# Mutating a minibinder against a tetracycline repressor-like domain

A lone serine sits beside an aspartate on one helix of this site, among isoleucines, valines, alanines and assorted polar side chains. The target is a tetracycline repressor-like C-terminal domain-containing protein from Streptomyces, and the binder has 67 residues.

Target sequence: MATNWLKSLRDGISQPAIRTAVLAVTAQADHDPDSAQALVRIGQDRHASLNTLLEPSGVEIDDTEFTLLHGPVLARLFLDRGQVTDGFIDATVAQWLTTLDSSQRPGARRGR

Starting binder: SSFLENLLEAIEANIKGLKKLLKDLKEKGKSKRVKKEIKITKEKIKEFEKFYEEVKDYKDEQDKKNQ

This is the structural model for those sequences.
Amino acid sequence: MATNWLKSLRDGISQPAIRTAVLAVTAQADHDPDSAQALVRIGQDRHASLNTLLEPSGVEIDDTEFTLLHGPVLARLFLDRGQVTDGFIDATVAQWLTTLDSSQRPGARRGR
Amino acid sequence: SSFLENLLEAIEANIKGLKKLLKDLKEKGKSKRVKKEIKITKEKIKEFEKFYEEVKDYKDEQDKKNQ
Repeated sequence: MATNWLKSLRDGISQPAIRTAVLAVTAQADHDPDSAQALVRIGQDRHASLNTLLEPSGVEIDDTEFTLLHGPVLARLFLDRGQVTDGFIDATVAQWLTTLDSSQRPGARRGR
Repeated sequence: SSFLENLLEAIEANIKGLKKLLKDLKEKGKSKRVKKEIKITKEKIKEFEKFYEEVKDYKDEQDKKNQ
């Protein structure tokens, strides 16, 4: 579940036109409060979509847990400019699940 | 709502902000500095309108594949 959610994010952002648009909006947000609010809304909608996916598992993740899931993908794509392979996503989710297990949540331990 | 829908909304918000800036600049007068800023702002609007079209075209292609 978390794995497929993260693959969907990677696939959408990896498209060159989408990647370029995301970078341009992000850069403009420093200078335009409306653009900054639109980015916040994107994040909130993505966070809510993940919690909806996790609802049958009895899990609701917070802002830190949400950022830990998708942060490595954004860093790989925008900062490292490398490929986000299925193997990288699997490793990211595996590490993320250990973070949820240390919080002792009954349904939080897996997104695979 | 999908990621692509939210991205289109963000691009629209950028265009709206730039158009407001353009209106404000046109009210400030006719100095060479203000005219240069008007030109730059118009070019940014065209660039973001192009981003909007490209994202929209990609979204429409994805929506066709999912039907």

All structures and outcomes here are computed predictions, and none has been measured. Each step mutates the incumbent, the best binder so far, and its mutations carry forward only if the variant replaces it.

## Glu49Lys

Glu49 lies on the binder's second helix. The starting design has no reliable placement on the target, so its contacts are unknown. The predicted effect is positive, and the variant becomes the incumbent. The binder now has a defined position, but Lys49 makes no lasting target contact, so contacts do not explain the gain.

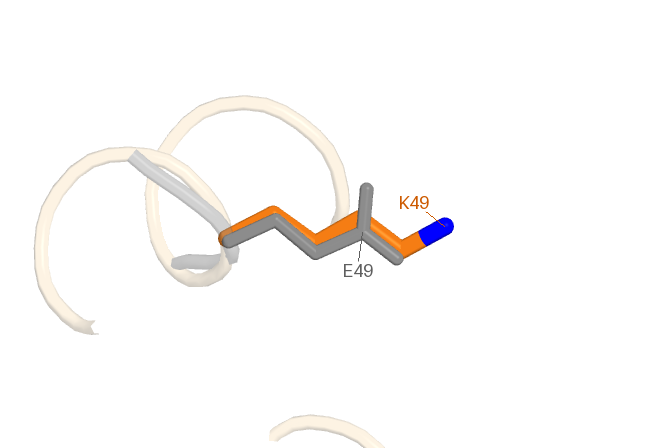
Glu49Lys, with the old side chain gray and the new one orange; target residues, blue in close-ups, are too distant to appear. Here and below, any dashes link polar atoms that lie close in one sampled model; a bond that most other predictions lack is treated as absent in the text.

## Phe3Val, Ile11Trp and Phe48Asp

On the first helix, Phe3 rests against target Ile13, Ile18, Ile42 and Arg46, while Ile11 grazes target Ala21 and Val25. Phe48, on the second, covers target Ala24, Val25 and Gln28. The modelled interface deteriorates sharply, leaving no dependable pose. Losing both aromatic rings is a plausible cause, though the bulky tryptophan may contribute.

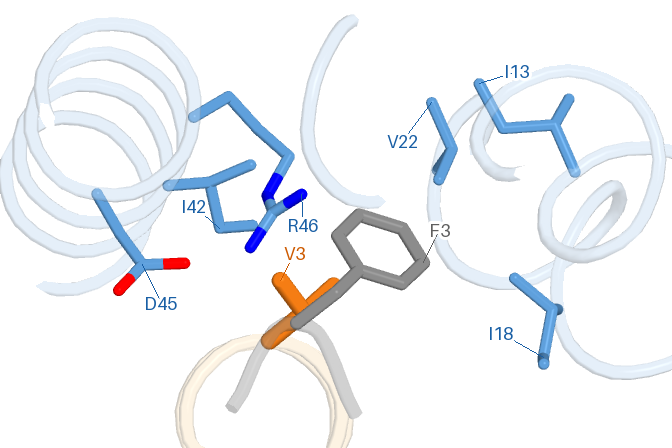
Phe3Val beside target Ile13, Ile18, Ile42 and Arg46.

## Asn14Phe, Lys44His and Glu54Phe

First-helix Asn14 meets target Gln28 and hydrogen-bonds to target Ser35. Second-helix Lys44 and Glu54 brush target Gln28 and Ala17, respectively. The variant is far inferior by the score and cannot be placed reliably. A phenylalanine side chain cannot keep that hydrogen bond, which may be part of the cost.

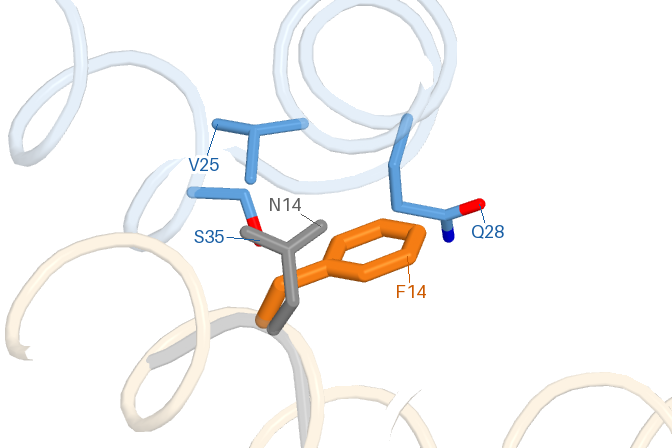
Asn14Phe, overlaid on the earlier pose, near target Val25, Gln28 and Ser35.

## Leu7Ala and Lys44Met

Leu7, on the first helix, nestles against target Ile18 and Val22, and Lys44 just reaches target Gln28. The pair is predicted to weaken binding greatly, and the pose becomes uncertain. Alanine may leave a hydrophobic gap, but this step cannot separate the mutations.

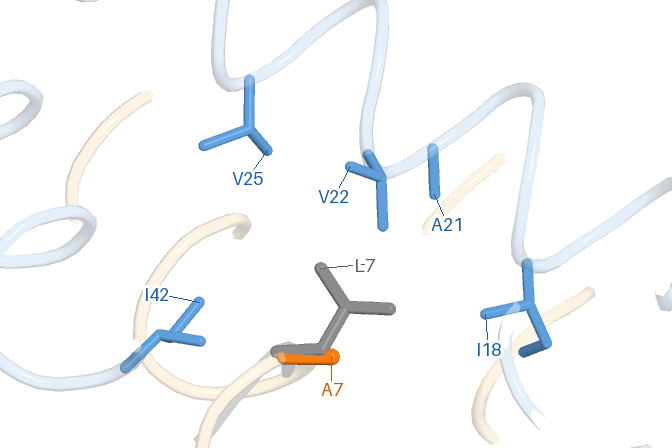
Leu7Ala, overlaid on the earlier pose, near target Ile18, Ala21 and Val22.

## Asn6Tyr, Asn14Tyr and Tyr58Phe

First-helix Asn6 and Asn14 hydrogen-bond to target Asp45 and Ser35, respectively. Second-helix Tyr58 lies against target Gln15 and Ile18. The predicted effect is strongly negative, with no clear binding mode. Large rings may fit poorly where compact amides meet polar partners.

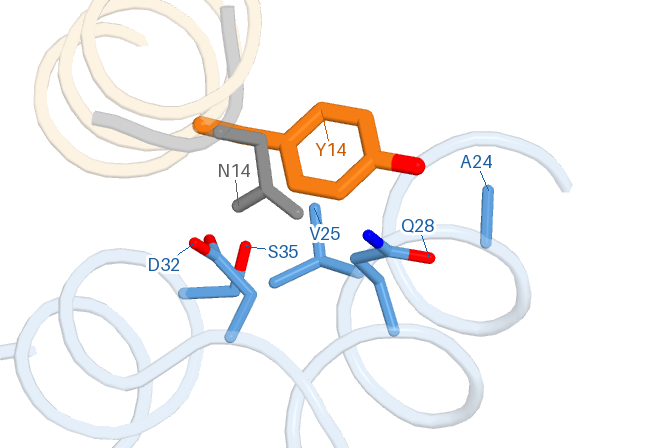
Asn14Tyr near target Gln28, Asp32 and Ser35.

## Ser2Thr

Ser2, in the binder's opening loop, lightly touches target Arg46. The threonine variant is inferior by the score, and its placement is unresolved. So faint a contact does not explain why an added methyl group matters.

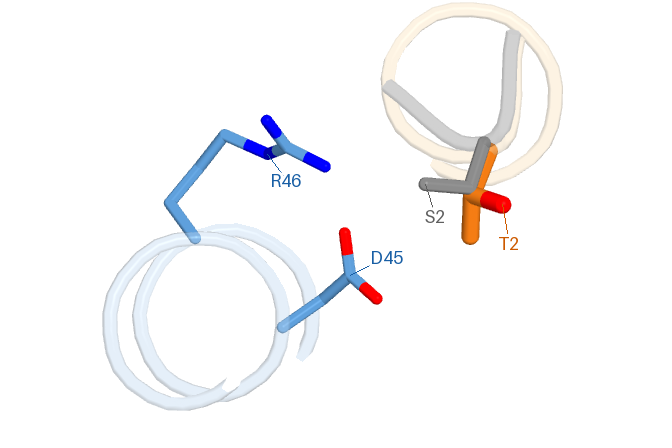
Ser2Thr beside target Asp45 and Arg46.

## Lys44Thr and Tyr58Ser

Lys44 skims target Gln28, while Tyr58 leans on target Gln15 and Ile18. The modelled interface deteriorates, and no trustworthy pose remains. Serine probably cannot replace the ring's packing surface, although Lys44Thr may share the blame.

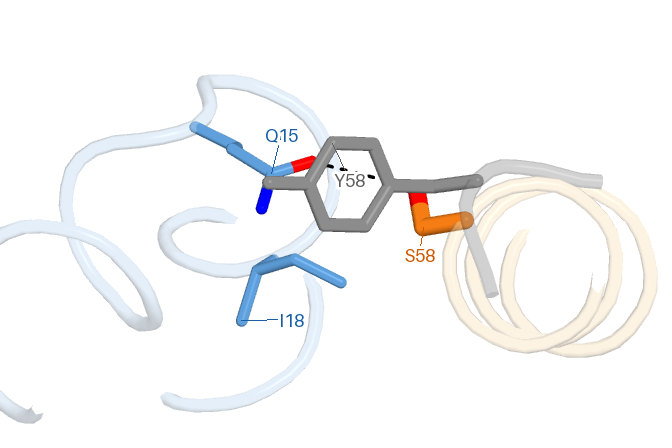
Tyr58Ser with target Gln15 and Ile18.

## Phe51His

Phe51, on the second helix, sits against target Thr20 and Ala24. This mutation is predicted to strengthen binding greatly and enters the incumbent. His51 keeps those partners and adds target Ala21. Elsewhere, binder Leu7 reaches target Ile42 and binder Asn14 gains a backbone hydrogen bond to target Ser35, while binder Phe3 leaves target Ile13. The smaller, more polar ring may suit the neighbouring threonine and let the whole binder settle differently.

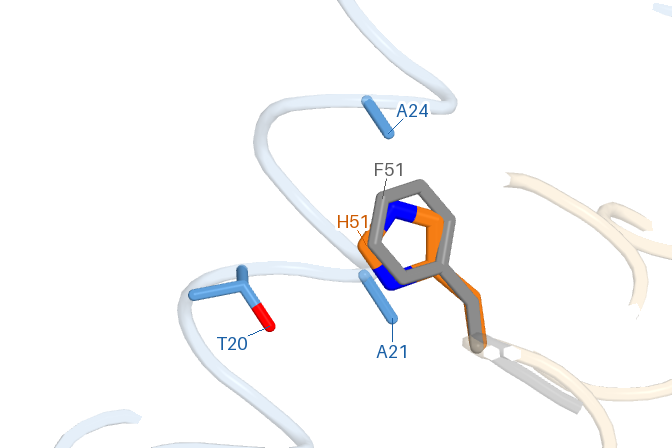
Phe51His against target Thr20, Ala21 and Ala24.

## Leu18Ile and Lys44Ile

Binder Leu18, on the first helix, and Lys44 both graze target Gln28. By the score, the variant is far inferior, and its position is uncertain. Isoleucine branches close to the backbone and favors helices less than either original residue, which could unsettle this region.

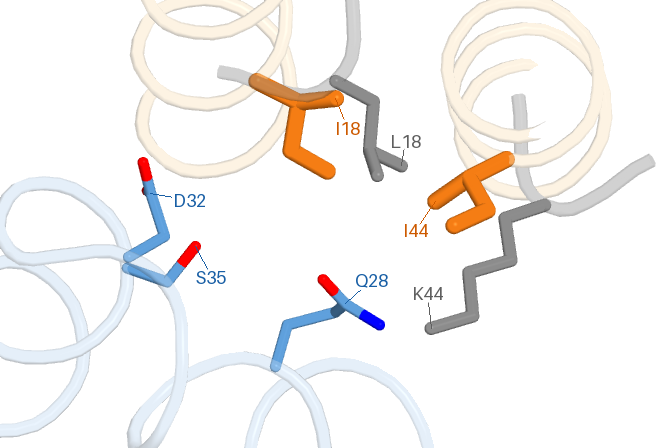
Leu18Ile and Lys44Ile near target Gln28, Asp32 and Ser35.

## Ala10Leu

First-helix Ala10 fits against target Val25 and Ala38. The modelled interface deteriorates severely. Leu10 additionally reaches target Leu39 and Ile42, and binder Phe3 regains target Ile13. However, binder Leu7 loses target Ala21 and Ile42, and the backbone hydrogen bond to target Ser35 disappears. Leucine seems to act as a wedge, gaining contacts at its neighbours' expense.

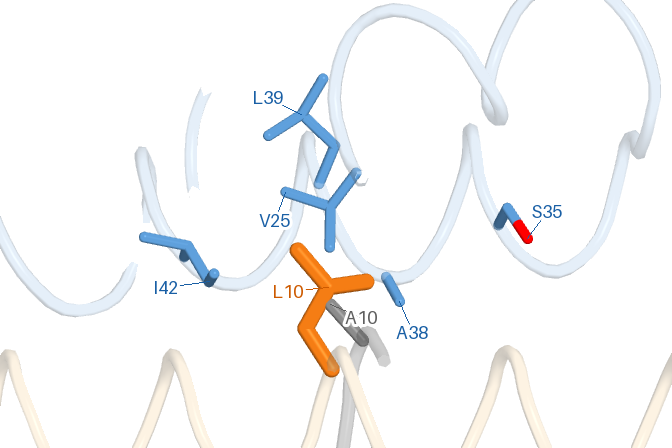
Ala10Leu among target Val25, Ala38, Leu39 and Ile42.

## Lys44Met

Lys44, in marginal contact with target Gln28, now changes alone. The predicted effect is strongly negative, even though Met44 packs against that glutamine. The contacts do not explain this. Every replacement tried here removes a positive charge, so that charge may matter.

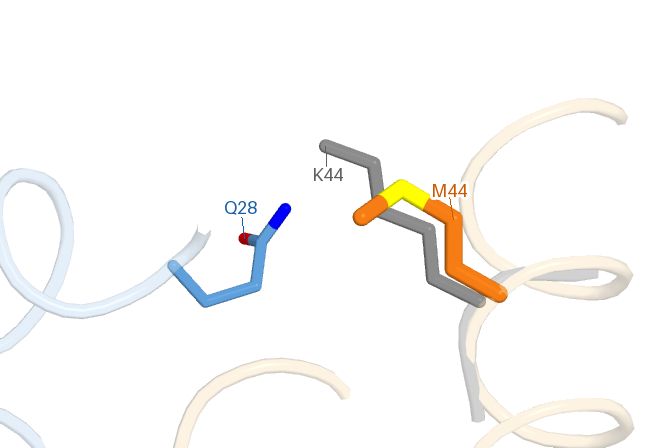
Lys44Met beside target Gln28.

## Leu7Val and Ala13Ser

Leu7 engages target Ile18, Ala21, Val22 and Ile42. First-helix Ala13 brushes target Asp32, Asp34, Ser35 and Ala38. These mutations are predicted to weaken binding substantially. Ser13 settles against target Asp34, but Val7 keeps only glancing contacts, and binder Ala10 and His51 lose target Ala38 and Ala24, respectively. Despite some new packing elsewhere, valine may be too short for this patch.

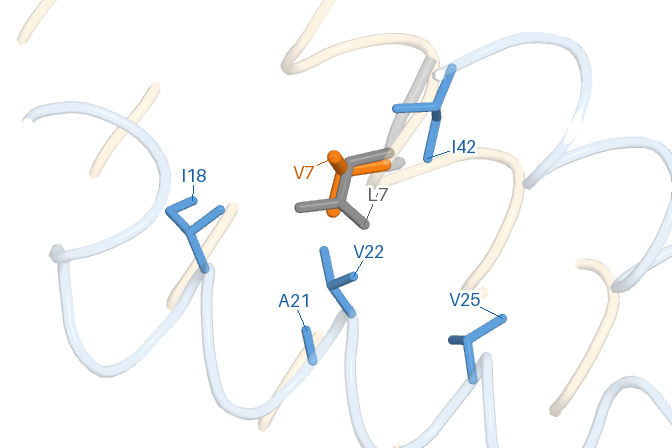
Leu7Val facing target Ile18, Ala21, Val22 and Ile42.

## Phe3Leu, Asn14Leu and Val55Leu

Phe3 contacts target Ile18, Ile42 and Arg46, Asn14 hydrogen-bonds to target Ser35, and second-helix Val55 meets target Ile18. The result is far inferior by the score, without a credible pose. Losing the ring or the polar amide could be responsible, but neither change is isolated.

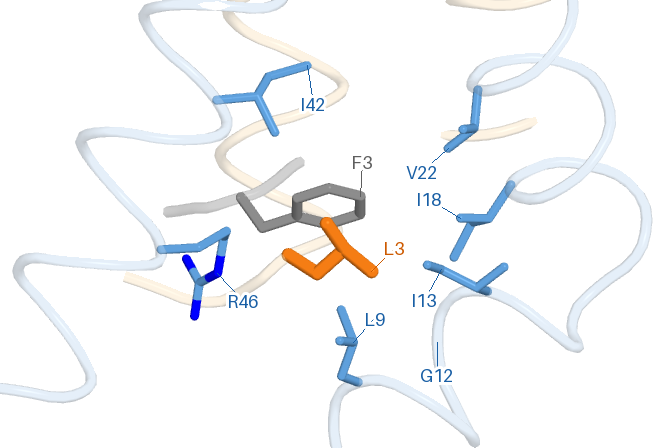
Phe3Leu near target Ile13, Ile18, Ile42 and Arg46.

## His51Trp

His51 lies over target Thr20, Ala21 and Ala24. Tryptophan has a large negative predicted effect, and the binder's placement becomes unclear. With histidine ahead of both phenylalanine and tryptophan, this surface appears to prefer a compact, polar ring.

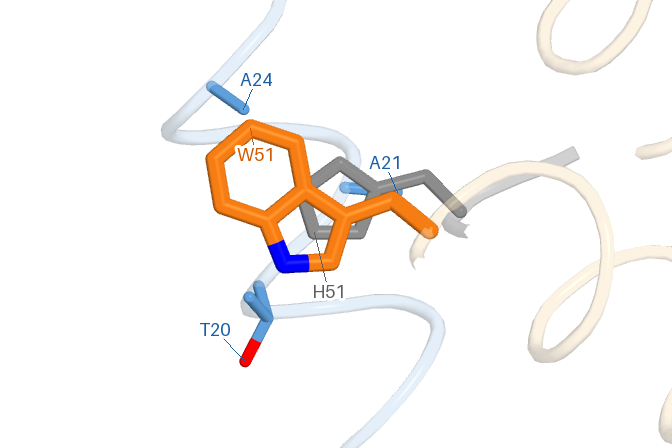
His51Trp against target Thr20, Ala21 and Ala24.

## Ala10Leu and Gly17Val

Ala10 contacts target Val25 and Ala38, while Gly17, further along the helix, just reaches target Asp32. The modelled interface deteriorates markedly. Leu10 again adds target Leu39 and Ile42, and Val17 presses on target Asp32, but binder Phe3 and Leu7 both lose target Ile18. This is consistent with crowding at position 10.

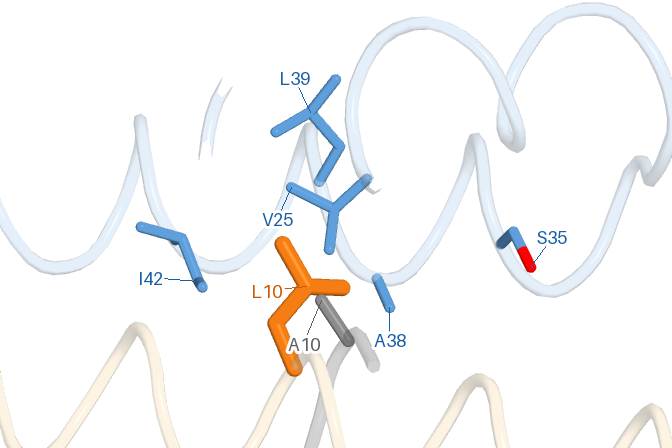
Ala10Leu with target Val25, Ala38, Leu39 and Ile42.

## Asn14Ser and Asp57Ala

Asn14 hydrogen-bonds to target Ser35, whereas second-helix Asp57 has no persistent target partner. The variant is superior by the score and becomes the incumbent. Ser14 retains hydrogen bonding to target Ser35, and Ala57 stays unengaged. Binder Ala13 and Leu18 now pack against target Asp34 and Gln28, respectively. Unlike the bulky replacements tried at position 14, serine may allow a closer approach, though removing the charge at 57 could also help.

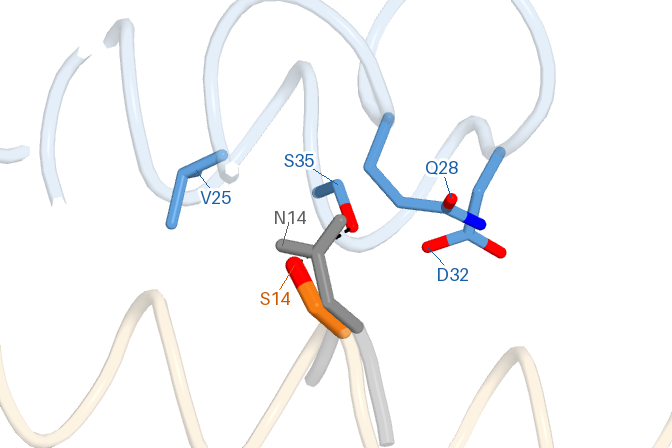
Asn14Ser near target Gln28, Asp32 and Ser35.

## Lys50Gln

Lys50, on the second helix, has no stable contact with the target. The modelled interface is essentially unchanged in quality, so the incumbent stays. Gln50 also finds no partner, which probably explains the tolerance, although binder Asn6 loses its packing against target Ile42.

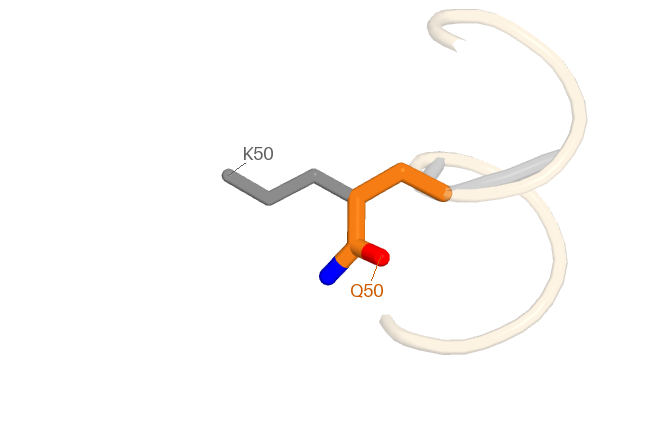
Lys50Gln, with no target residue near enough to draw.

## Asn6Asp, Ala13Ile and Glu54Asp

Asn6 touches target Ile42 and Asp45, hydrogen-bonding to the latter. Ala13 meets target Asp34, and Glu54 grazes target Ala17. The predicted effect is positive, and all three mutations are kept. Each new residue retains these neighbours, but Asp6 loses the hydrogen bond and puts a like charge near target Asp45. Binder Ser1 gains a backbone hydrogen bond to target Arg46. That bond, or the larger surface of binder Ile13, may outweigh the repulsion, but no single mutation can be credited.

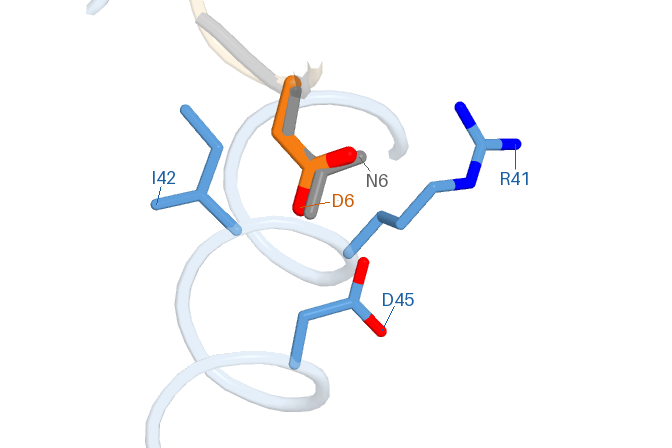
Asn6Asp beside target Arg41, Ile42 and Asp45.

## Phe3Val, Leu7Phe and Tyr58Trp

Phe3, Leu7 and Tyr58 converge on target Ile18, with Phe3 also spanning target Ile13, Ile42 and Arg46. The combination is predicted to weaken binding. Val3 keeps only target Arg46, Phe7 lies against target Val22 and Ile42, and binder Leu4 also loses target Ile18. Trp58 preserves its packing and hydrogen-bonds to the backbone of target Gly12, apparently too little to offset the thinner hydrophobic cover.

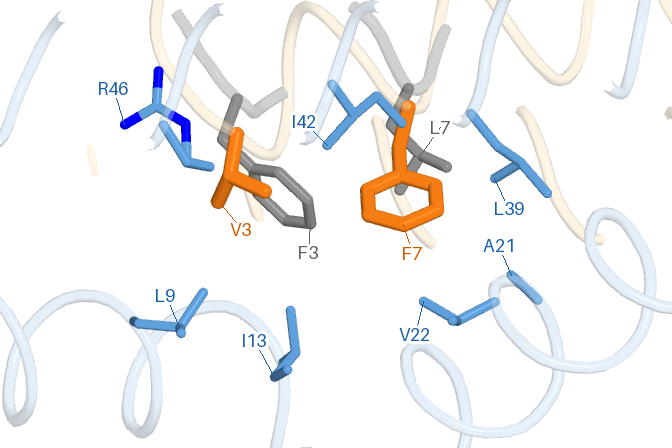
Phe3Val and Leu7Phe among target Ile13, Val22, Ile42 and Arg46.

## What the target asks of a binder

The best design carries Asn6Asp, Ala13Ile, Asn14Ser, Glu49Lys, Phe51His, Glu54Asp and Asp57Ala. It is far superior to the start by the score, and its interface is confidently predicted.

Final binder: SSFLEDLLEAIEISIKGLKKLLKDLKEKGKSKRVKKEIKITKEKIKEFKKHYEDVKAYKDEQDKKNQ

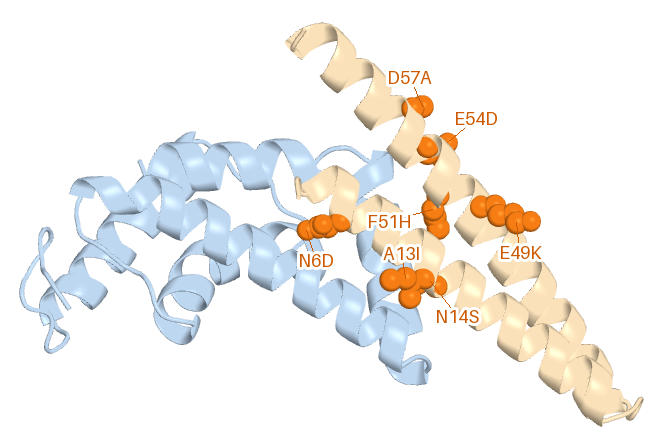
The final complex, with the target pale blue, the binder pale orange and side chains changed from the start as orange spheres.

The predictions favor hydrophobic cover around target Ile18, supplied by binder Phe3, Leu4, Leu7, Val55 and Tyr58, with binder Phe48 over target Ala24, Val25 and Gln28. Support for these comes from contacts and combined mutations. Single mutations argue more directly for a compact histidine at binder position 51, a small alanine at 10, and lysines at 44 and 49, although the lysines' roles remain unexplained.

Polar contacts complete the modelled interface: binder Ser14 hydrogen-bonds to target Ser35, binder Glu9 forms a salt bridge with target Arg41, and binder Ser1 makes a backbone hydrogen bond to target Arg46. The predictions favor keeping position 14 small and polar, and they disfavor added bulk at 10, 14 or 51, shorter side chains at 3 or 7, and new contacts that displace the packing around target Ile18.